# Substitutions in a minibinder against a TetR/AcrR family regulator

The binder covers a compact surface of short helices and connecting turns, mostly in the N-terminal region of a TetR/AcrR family transcriptional regulator from Rhodospirillales. A phenylalanine and a histidine lie side by side in this patch, flanked by glycines that leave the backbone accessible, with lysines and other polar residues around the rim.

Target sequence: MALRQRRIRGTRDAEAAKAAILASAVREFTAKGLAGARMDEVARGAEVAKGLVFHHFGSKQGLWVAALEHVYTLLRVGQDETALDALGPVEGMRRLAHDTFRLFRAHPEIVALMNEENLHSGRHLRAAKGIPRLYNPLFATIERLLAAGRAQNLFRDDVDVTALYIAMSGLGYFYCANRWTLSAAFAGNLFDADRLGTYEEMLGEMVMAYLRKPR

Starting binder, 91 residues: MFGLSDDELAKRIAKIENPDIKDVVKRAIRLSRKLEDTDSEEIKSLLEDQEDLIYILLMEEDKYSEEEREDIKKALKKVIDEILAEVEEQS

The two are predicted to dock like this:
């Protein structure tokens, strides 16, 4: 009884420490990039001894792979595919477009880590074997919404699901990833509430304009 | 290294009871010294991990369980391999 209780409590404590280390790592990587991030700052932010970081994640590179897995998981679990199906084809696709932009807005760490990993040509992301599977439910939902829209004579034929998602997410991603340079170039704050709301609406309208069955 | 003379460092290495840990720490120290003047930012970053792991196994062993020390040793072996692979790629 007591040994079983200690094992269960010890497992929760180890999982809590691992989660705290990962959260601290995401903050450090977001602020400093892969090369600039410091393991002692990660450990300090998680309130653990530095050796525990290595125990859980092996190396700075192992920690980076885990941080990438975390932000892709945030992106994927932040979209409720069941809710999209329930809305029907038009409103479901509009919601997907809006949700994608909202997730990039809400989680600057997703944008920061994705930008940084592209500077490394995705070599670390390839070690994150579970990430491709995260997209399976989303793509299946997009295919169902497209099929329903075609059956109702609302949507065009021959849509490439992958290309559609890339374009849709790309519109949201570009705005957020280039927040600072666009704000400077246009002499304004691209993250004020009115600009964000206007762009979100336009993003949804652009996706629907593409999908709309021509007359 | 770590503010220790070569004699002080050798004495601490000699106190390591686990021969596998002792061997990997000695390998890591030699590699750090060989590469101390590197211009490569990639190798510098890996050497920081390596030196952290050396310090932990040499100076902070008592802070960790046997299981944690085993994983830290494995982490050090992996970092050594990553450094050697990076050196080969750049040669």
């Amino acid at each position: 009884m007591a040994l079983r209780q200690r094992r269960i409590r010890g497992t929760r404590d180890a999982e809590a420490a691992k989660a705290a280390i990962l959260a601290s790592a995401v903050r450090e990587f977001t602020a400093k990039g892969l090369a600039g991030a410091r393991m002692d700052e990660v450990a300090r932010g998680a309130e653990v001894a530095k050796g525990l970081v290595f125990h859980h994640f092996g190396s700075k590179q192992g920690l980076w792979v885990a941080a990438l897995e975390h932000v892709y998981t945030l992106l994927r679990v932040g979209q409720d595919e069941t809710a999209l199906d329930a809305l029907g084809p038009v409103e479901g696709m509009r919601r997907l477009a809006h949700d994608t932009f909202r997730l990039f807005r809400a989680h600057p760490e997703i944008v920061a880590l994705m930008n940084e990993e592209n500077l490394h040509s995705g070599r670390h992301l390839r070690a994150a074997k579970g990430i491709p599977r995260l997209y399976n439910p989303l793509f299946a939902t997009i295919e169902r919404l497209l099929a329903a829209g075609r059956a109702q004579n609302l949507f065009r034929d021959d849509v490439d699901v992958t290309a559609l998602y890339i374009a849709m997410s790309g519109l949201g991603y570009f705005y957020c990833a280039n927040r600072w340079t666009l704000s400077a170039a246009f002499a304004g704050n691209l993250f004020d509430a009115d600009r964000l709301g206007t762009y979100e609406e336009m993003l949804g309208e652009m996706v629907m304009a593409y999908l709309r069955k021509p007359r | 290294m770590f503010g220790l003379s070569d004699d002080e460092l050798a004495k601490r290495i000699a106190k390591i009871e686990n021969p596998d840990i002792k061997d990997v720490v000695k390998r890591a120290i030699r590699l750090s010294r060989k590469l101390e003047d590197t211009d490569s930012e990639e190798i510098k970053s890996l050497l920081e991990d390596q030196e952290d792991l050396i310090y932990i196994l040499l100076m902070e062993e008592d802070k960790y369980s046997e299981e944690e020390r085993e994983d830290i040793k494995k982490a050090l072996k992996k970092v050594i391999d990553e450094i050697l692979a990076e050196v080969e790629e750049q040669s």

The binder meets this surface with helix 3, helix 4 and the loop between them. All structures described here are computed models of the complex, and the binding outcomes drawn from them are predictions, not measurements. Each variant is made from, and compared with, the best design up to that point, called the baseline.

## Helices 3 and 4 around target Phe54 and His55

Variant 1 changes binder Asp71 to Leu and Glu82 to Tyr, both in helix 4. Asp71 lies against target His55 and hydrogen-bonds to it, while Glu82 only grazes target Ser59 and Gln61. The pair is predicted to be strongly deleterious. Leu71 still touches His55 but cannot form the hydrogen bond, Tyr82 rests on target Gly58, and binder Ile56 loses contact with target Gly51 and Phe54. The missing polar bond or the added ring may shift the binder, though their effects cannot be separated.

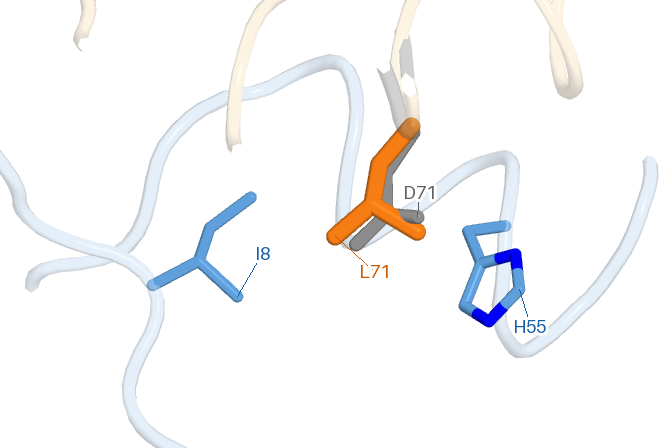
Asp71 to Leu near target Ile8 and His55, with the previous binder superposed on the new pose, the old side chain in gray, the new one in orange and target residues in blue. Dashes in these pictures mark polar contacts in a single prediction; the discussion ignores those that don't recur across predictions.

Variant 2 combines Asp71 to Ile with Ala75 to His. In the baseline, Asp71 bonds to target His55, and Ala75, a turn further along helix 4, sits against target Gly58. This combination is predicted to be severely damaging, and the binder has no reliable placement from which to read new contacts. Plausibly, it suffers from losing a hydrogen-bonding group while gaining bulk close to the target backbone.

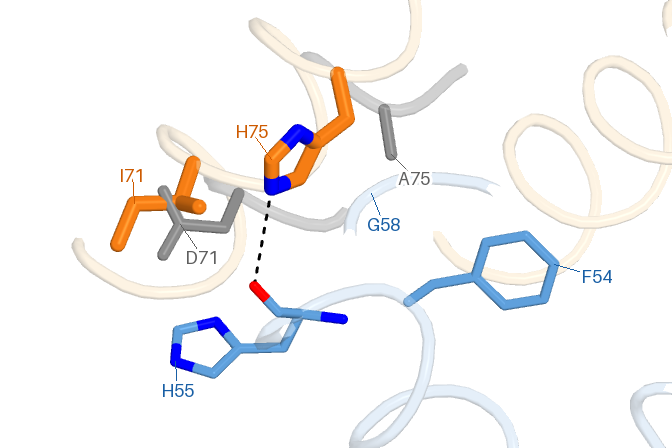
Asp71 to Ile and Ala75 to His, shown with target Phe54, His55 and Gly58.

In variant 3, the substitutions are Leu53 to Phe in helix 3 and Asp71 to His. Leu53 contacts target Phe54, next to the His55 that Asp71 engages. Together they are predicted to be highly deleterious, leaving the bound arrangement uncertain. The new rings may crowd the target's own aromatic pair, but neither can be blamed individually.

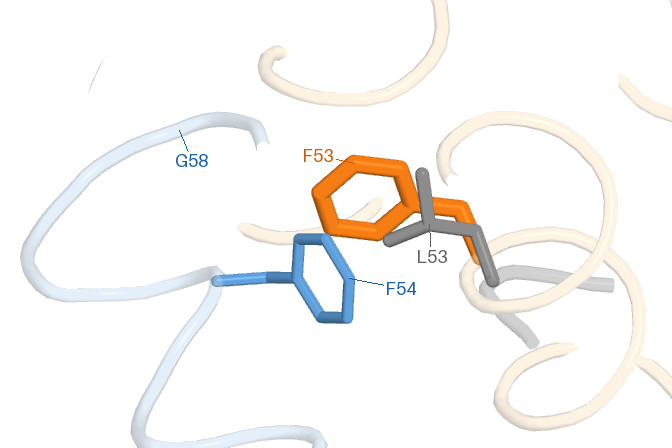
Leu53 to Phe beside target Phe54 and Gly58.

Variant 4 carries Ala75 to His alone, replacing the methyl group that rests on target Gly58. The substitution is predicted to be deleterious. His75 keeps the Gly58 contact and adds a hydrogen bond to the backbone of target Phe54, but binder Ile72 no longer touches target Gly51. The larger side chain probably disturbs the seating of helix 4 by more than the new bond repays. The penalty is smaller than in variant 2, suggesting that Ile71 adds to the damage there.

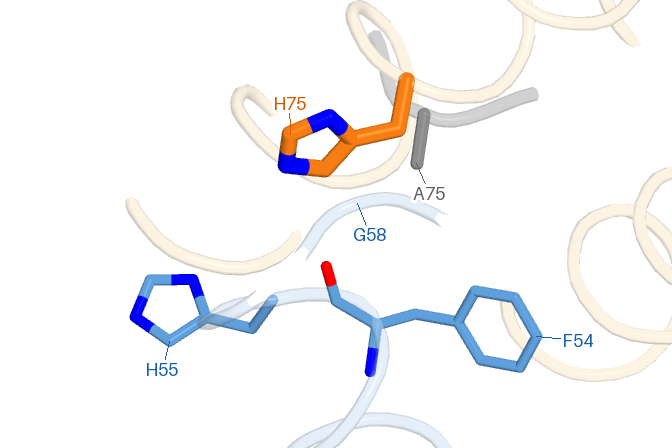
Ala75 to His with target Phe54, His55 and Gly58.

Variant 5 changes Glu68 to Arg near the start of helix 4, where the glutamate leans on target His55. This charge reversal is predicted to be strongly damaging, and no dependable binding geometry emerges. Arginine may be too long for the site, or its positive charge may suit a lysine-bordered patch poorly.

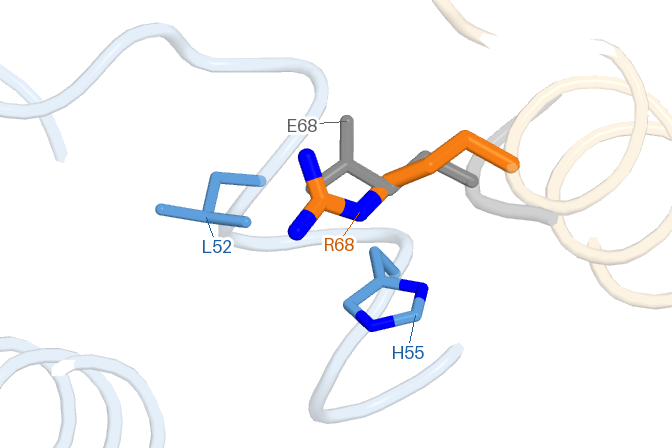
Glu68 to Arg near target Leu52 and His55.

## Contacts along target Ala49 to Lys60

Variant 6 changes Ile56 to Met in helix 3, at a position that touches target Gly51 and Phe54. The exchange is predicted to be severely deleterious. The modeled complex is too uncertain for contacts to explain why. Both residues are hydrophobic, so one possibility is that compact, branched isoleucine supplies a shape that flexible methionine does not.

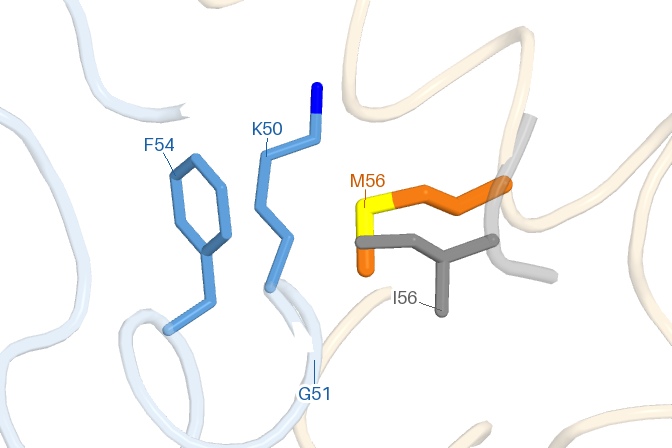
Ile56 to Met with target Lys50, Gly51 and Phe54.

Variant 7 pairs Asp52 to Trp with Asp71 to Tyr. Asp52, in helix 3, forms a salt bridge with target Lys50 and also touches Phe54, while Asp71 bonds to target His55. The result is predicted to be highly damaging, with no well-defined position for the binder. Tryptophan cannot keep the salt bridge, and either large ring could obstruct a close approach.

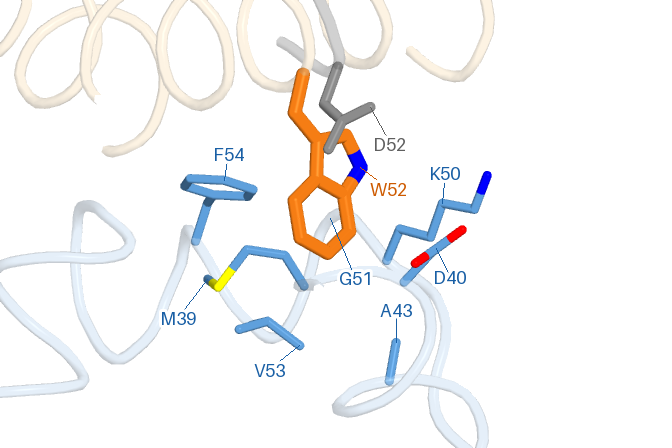
Asp52 to Trp among target residues including Met39, Asp40, Lys50 and Phe54.

Variant 8 introduces Asp49 to Asn and Glu82 to Val. Asp49, in helix 3, lies against target Phe54 and Lys60 and hydrogen-bonds to the Lys60 backbone; Glu82 brushes target Ser59 and Gln61. These changes are predicted to be strongly deleterious, and the binding mode is unresolved. Each removes a negative charge near the Lys60 region, which may weaken electrostatic attraction. Valine is also a poorer helix former than glutamate.

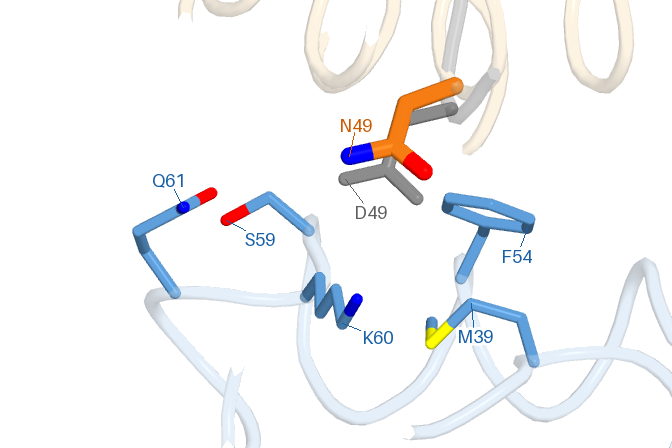
Asp49 to Asn with target Met39, Phe54, Ser59, Lys60 and Gln61.

Variant 9 alters adjacent binder residues, Asp52 to Asn and Leu53 to Asn. Both originals touch target Phe54, and Asp52 also pairs with target Lys50. The double substitution is predicted to be severely damaging, and the binder cannot be placed with confidence. Likely causes are the loss of the charge pair, the loss of hydrophobic cover for Phe54, or both.

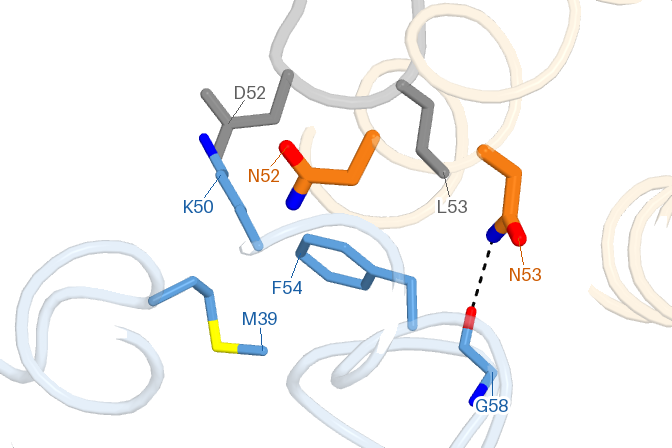
Asp52 to Asn and Leu53 to Asn near target Met39, Lys50, Phe54 and Gly58.

Variant 10 makes the substitutions Tyr64 to Ile in the loop and Ile72 to Leu in helix 4. Tyr64 lies over target Ala49 and Gly51 and hydrogen-bonds to the backbone of Gly51, a residue that Ile72 also touches. This variant is predicted to be highly deleterious and yields no trustworthy complex. Isoleucine lacks both the reach and the hydroxyl of tyrosine, which could loosen the loop's hold, although the change at position 72 may contribute.

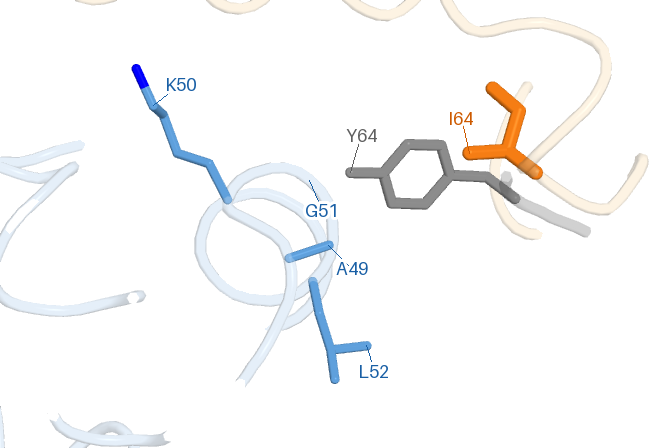
Tyr64 to Ile beside target Ala49, Lys50, Gly51 and Leu52.

## Target Phe54 and the rim at Gly58 to Gln61

Variant 11, still built on the starting design, combines Leu53 to Ile with Lys78 to Arg. Leu53 contacts target Phe54, whereas Lys78, in helix 4, has no persistent partner on the target. The pair is predicted to be beneficial, and both substitutions enter the baseline. Ile53 stays on Phe54, and Arg78 makes glancing contact with target Phe57, Gly58, Ser59 and Gly62. Further along the helix, binder Val79 now meets Ser59, and Glu82 hydrogen-bonds to Ser59 and rests against target Gln61. Closer engagement of this part of helix 4 probably explains the gain, which cannot be assigned to either substitution alone.

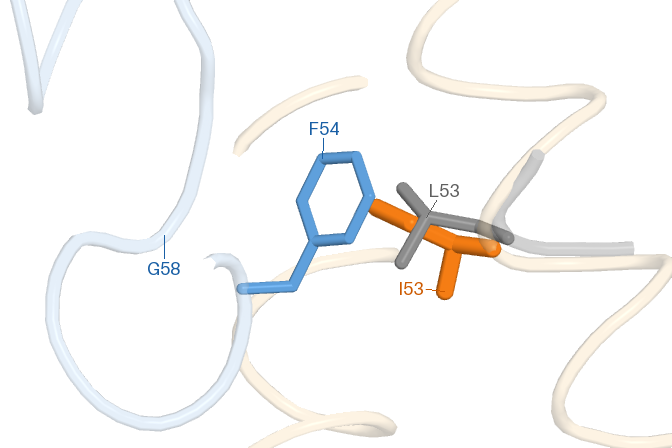
Leu53 to Ile with target Phe54 and Gly58.

Variant 12 changes Leu46 to Phe and Ile56 to Leu, both in helix 3. In the new baseline, Leu46 just reaches target Gln61 and Ile56 sits on target Phe54. The combination is predicted to be strongly damaging and is not kept. Phe46 makes fuller contact with Gln61, and Leu56 touches target Gly51 as well as Phe54. On helix 4, however, Glu68 loses target Leu52 and His55, and Val79 loses target Ser59. Added contact on one helix appears to come at the expense of the other.

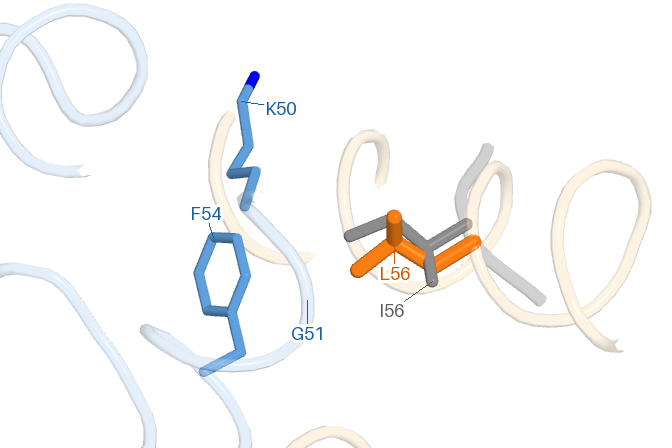
Ile56 to Leu near target Lys50, Gly51 and Phe54.

## The central patch at target Gly51 to Gly58

Variant 13 changes only Asp71 to Asn, at the residue that touches and hydrogen-bonds to target His55. The substitution is predicted to be advantageous and joins Ile53 and Arg78 in the baseline. Asn71 makes the same interactions, so the contacts do not explain the improvement. A neutral amide may cost less to shield from water than a carboxylate. Asparagine also preserves the size of aspartate, unlike the leucine, isoleucine, histidine and tyrosine of the earlier paired variants.

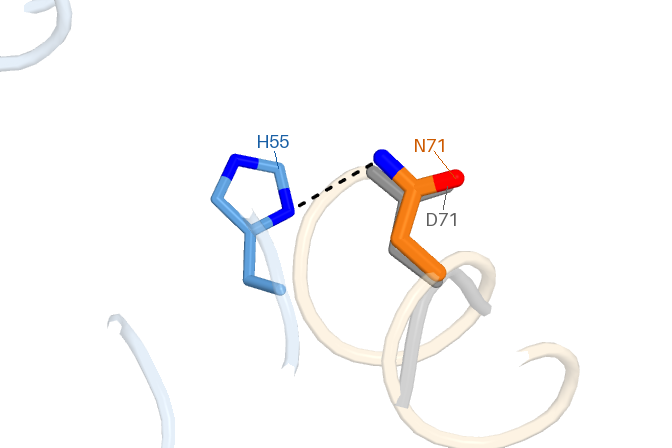
Asp71 to Asn beside target His55.

Variant 14 combines Ile53 to Leu, a reversion, with Ile72 to Leu. Ile53 lies on target Phe54, and Ile72 now touches target Gly51 and His55. The net effect is predicted to be neutral, and the baseline is unchanged. Leu53 retains Phe54, while Leu72 keeps Gly51 and trades His55 for Phe54. Binder Glu68 loses target Leu52, and binder Ala75 loses Phe54. Unless opposing effects cancel, either isomer seems to serve at these positions. That points tentatively to Arg78 for the gain in variant 11 and to the loss of Tyr64 for the penalty in variant 10.

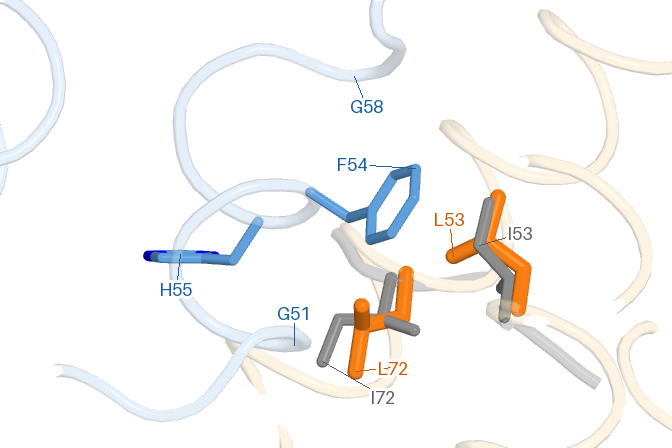
Ile53 to Leu and Ile72 to Leu with target Gly51, Phe54, His55 and Gly58.

Variant 15 applies Ala75 to His to the current baseline, in which the alanine touches target Phe54 and Gly58. It is predicted to be damaging and is not carried forward. His75 contacts target His55 and Gly58, and both His75 and Asn71 gain hydrogen bonds to the His55 backbone. Meanwhile, binder Glu68 parts from target Leu52, Val79 parts from target Ser59, and Glu82 loses its hydrogen bond to Ser59. As in variant 4, bulk at position 75 seems to gain local bonds while disrupting contacts elsewhere along helix 4.

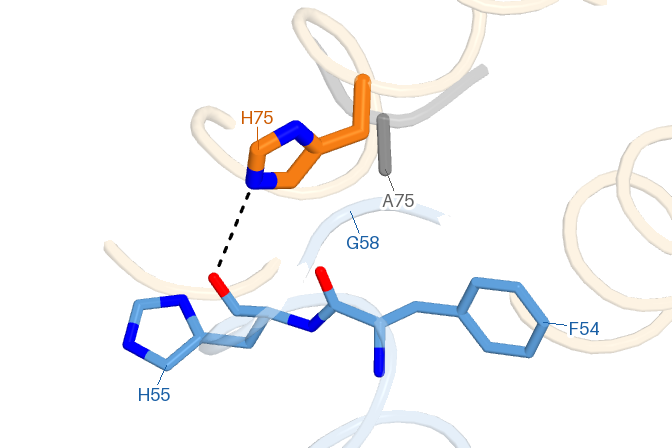
Ala75 to His shown against target Phe54, His55 and Gly58.

## The interface as a whole

The best design is variant 13, which carries Leu53 to Ile, Asp71 to Asn and Lys78 to Arg. Together these are predicted to be strongly beneficial relative to the starting binder.

Final binder sequence: MFGLSDDELAKRIAKIENPDIKDVVKRAIRLSRKLEDTDSEEIKSLLEDQEDIIYILLMEEDKYSEEERENIKKALKRVIDEILAEVEEQS

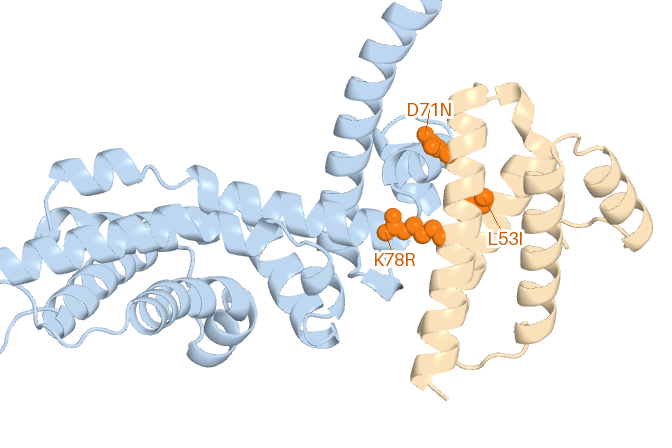
The final complex, with the target in pale blue, the binder in pale orange and the side chains that differ from the start as orange spheres.

On helix 3, the predictions favor branched aliphatic residues against target Phe54, with isoleucine or apparently leucine at binder position 53 and isoleucine at 56. Beside them, they favor keeping short acidic residues: Asp49 for the backbone of target Lys60, and Asp52 for the salt bridge with target Lys50, despite the like charge of target Asp40 nearby. In the loop, Tyr64 supplies a ring and a hydrogen bond at target Gly51. The support for these aspartates and the tyrosine comes from modeled contacts and paired substitutions only.

On helix 4, the favored residues around target His55 are glutamate over arginine at position 68, a small neutral hydrogen-bonding residue at 71, and isoleucine or leucine at 72. Alanine is preferred to histidine at 75, opposite target Gly58. The final model extends this surface with binder Arg78 on Gly58, Val79 and Glu82 at target Ser59, and a salt bridge, not probed by any variant, between binder Glu86 and target Arg123.

The predictions argue against adding large rings to this closely fitted interface, removing the acidic residues that face the target's lysines, or placing methionine at position 56. They favor side chains that let both helices stay seated over those that add a local contact at the cost of others.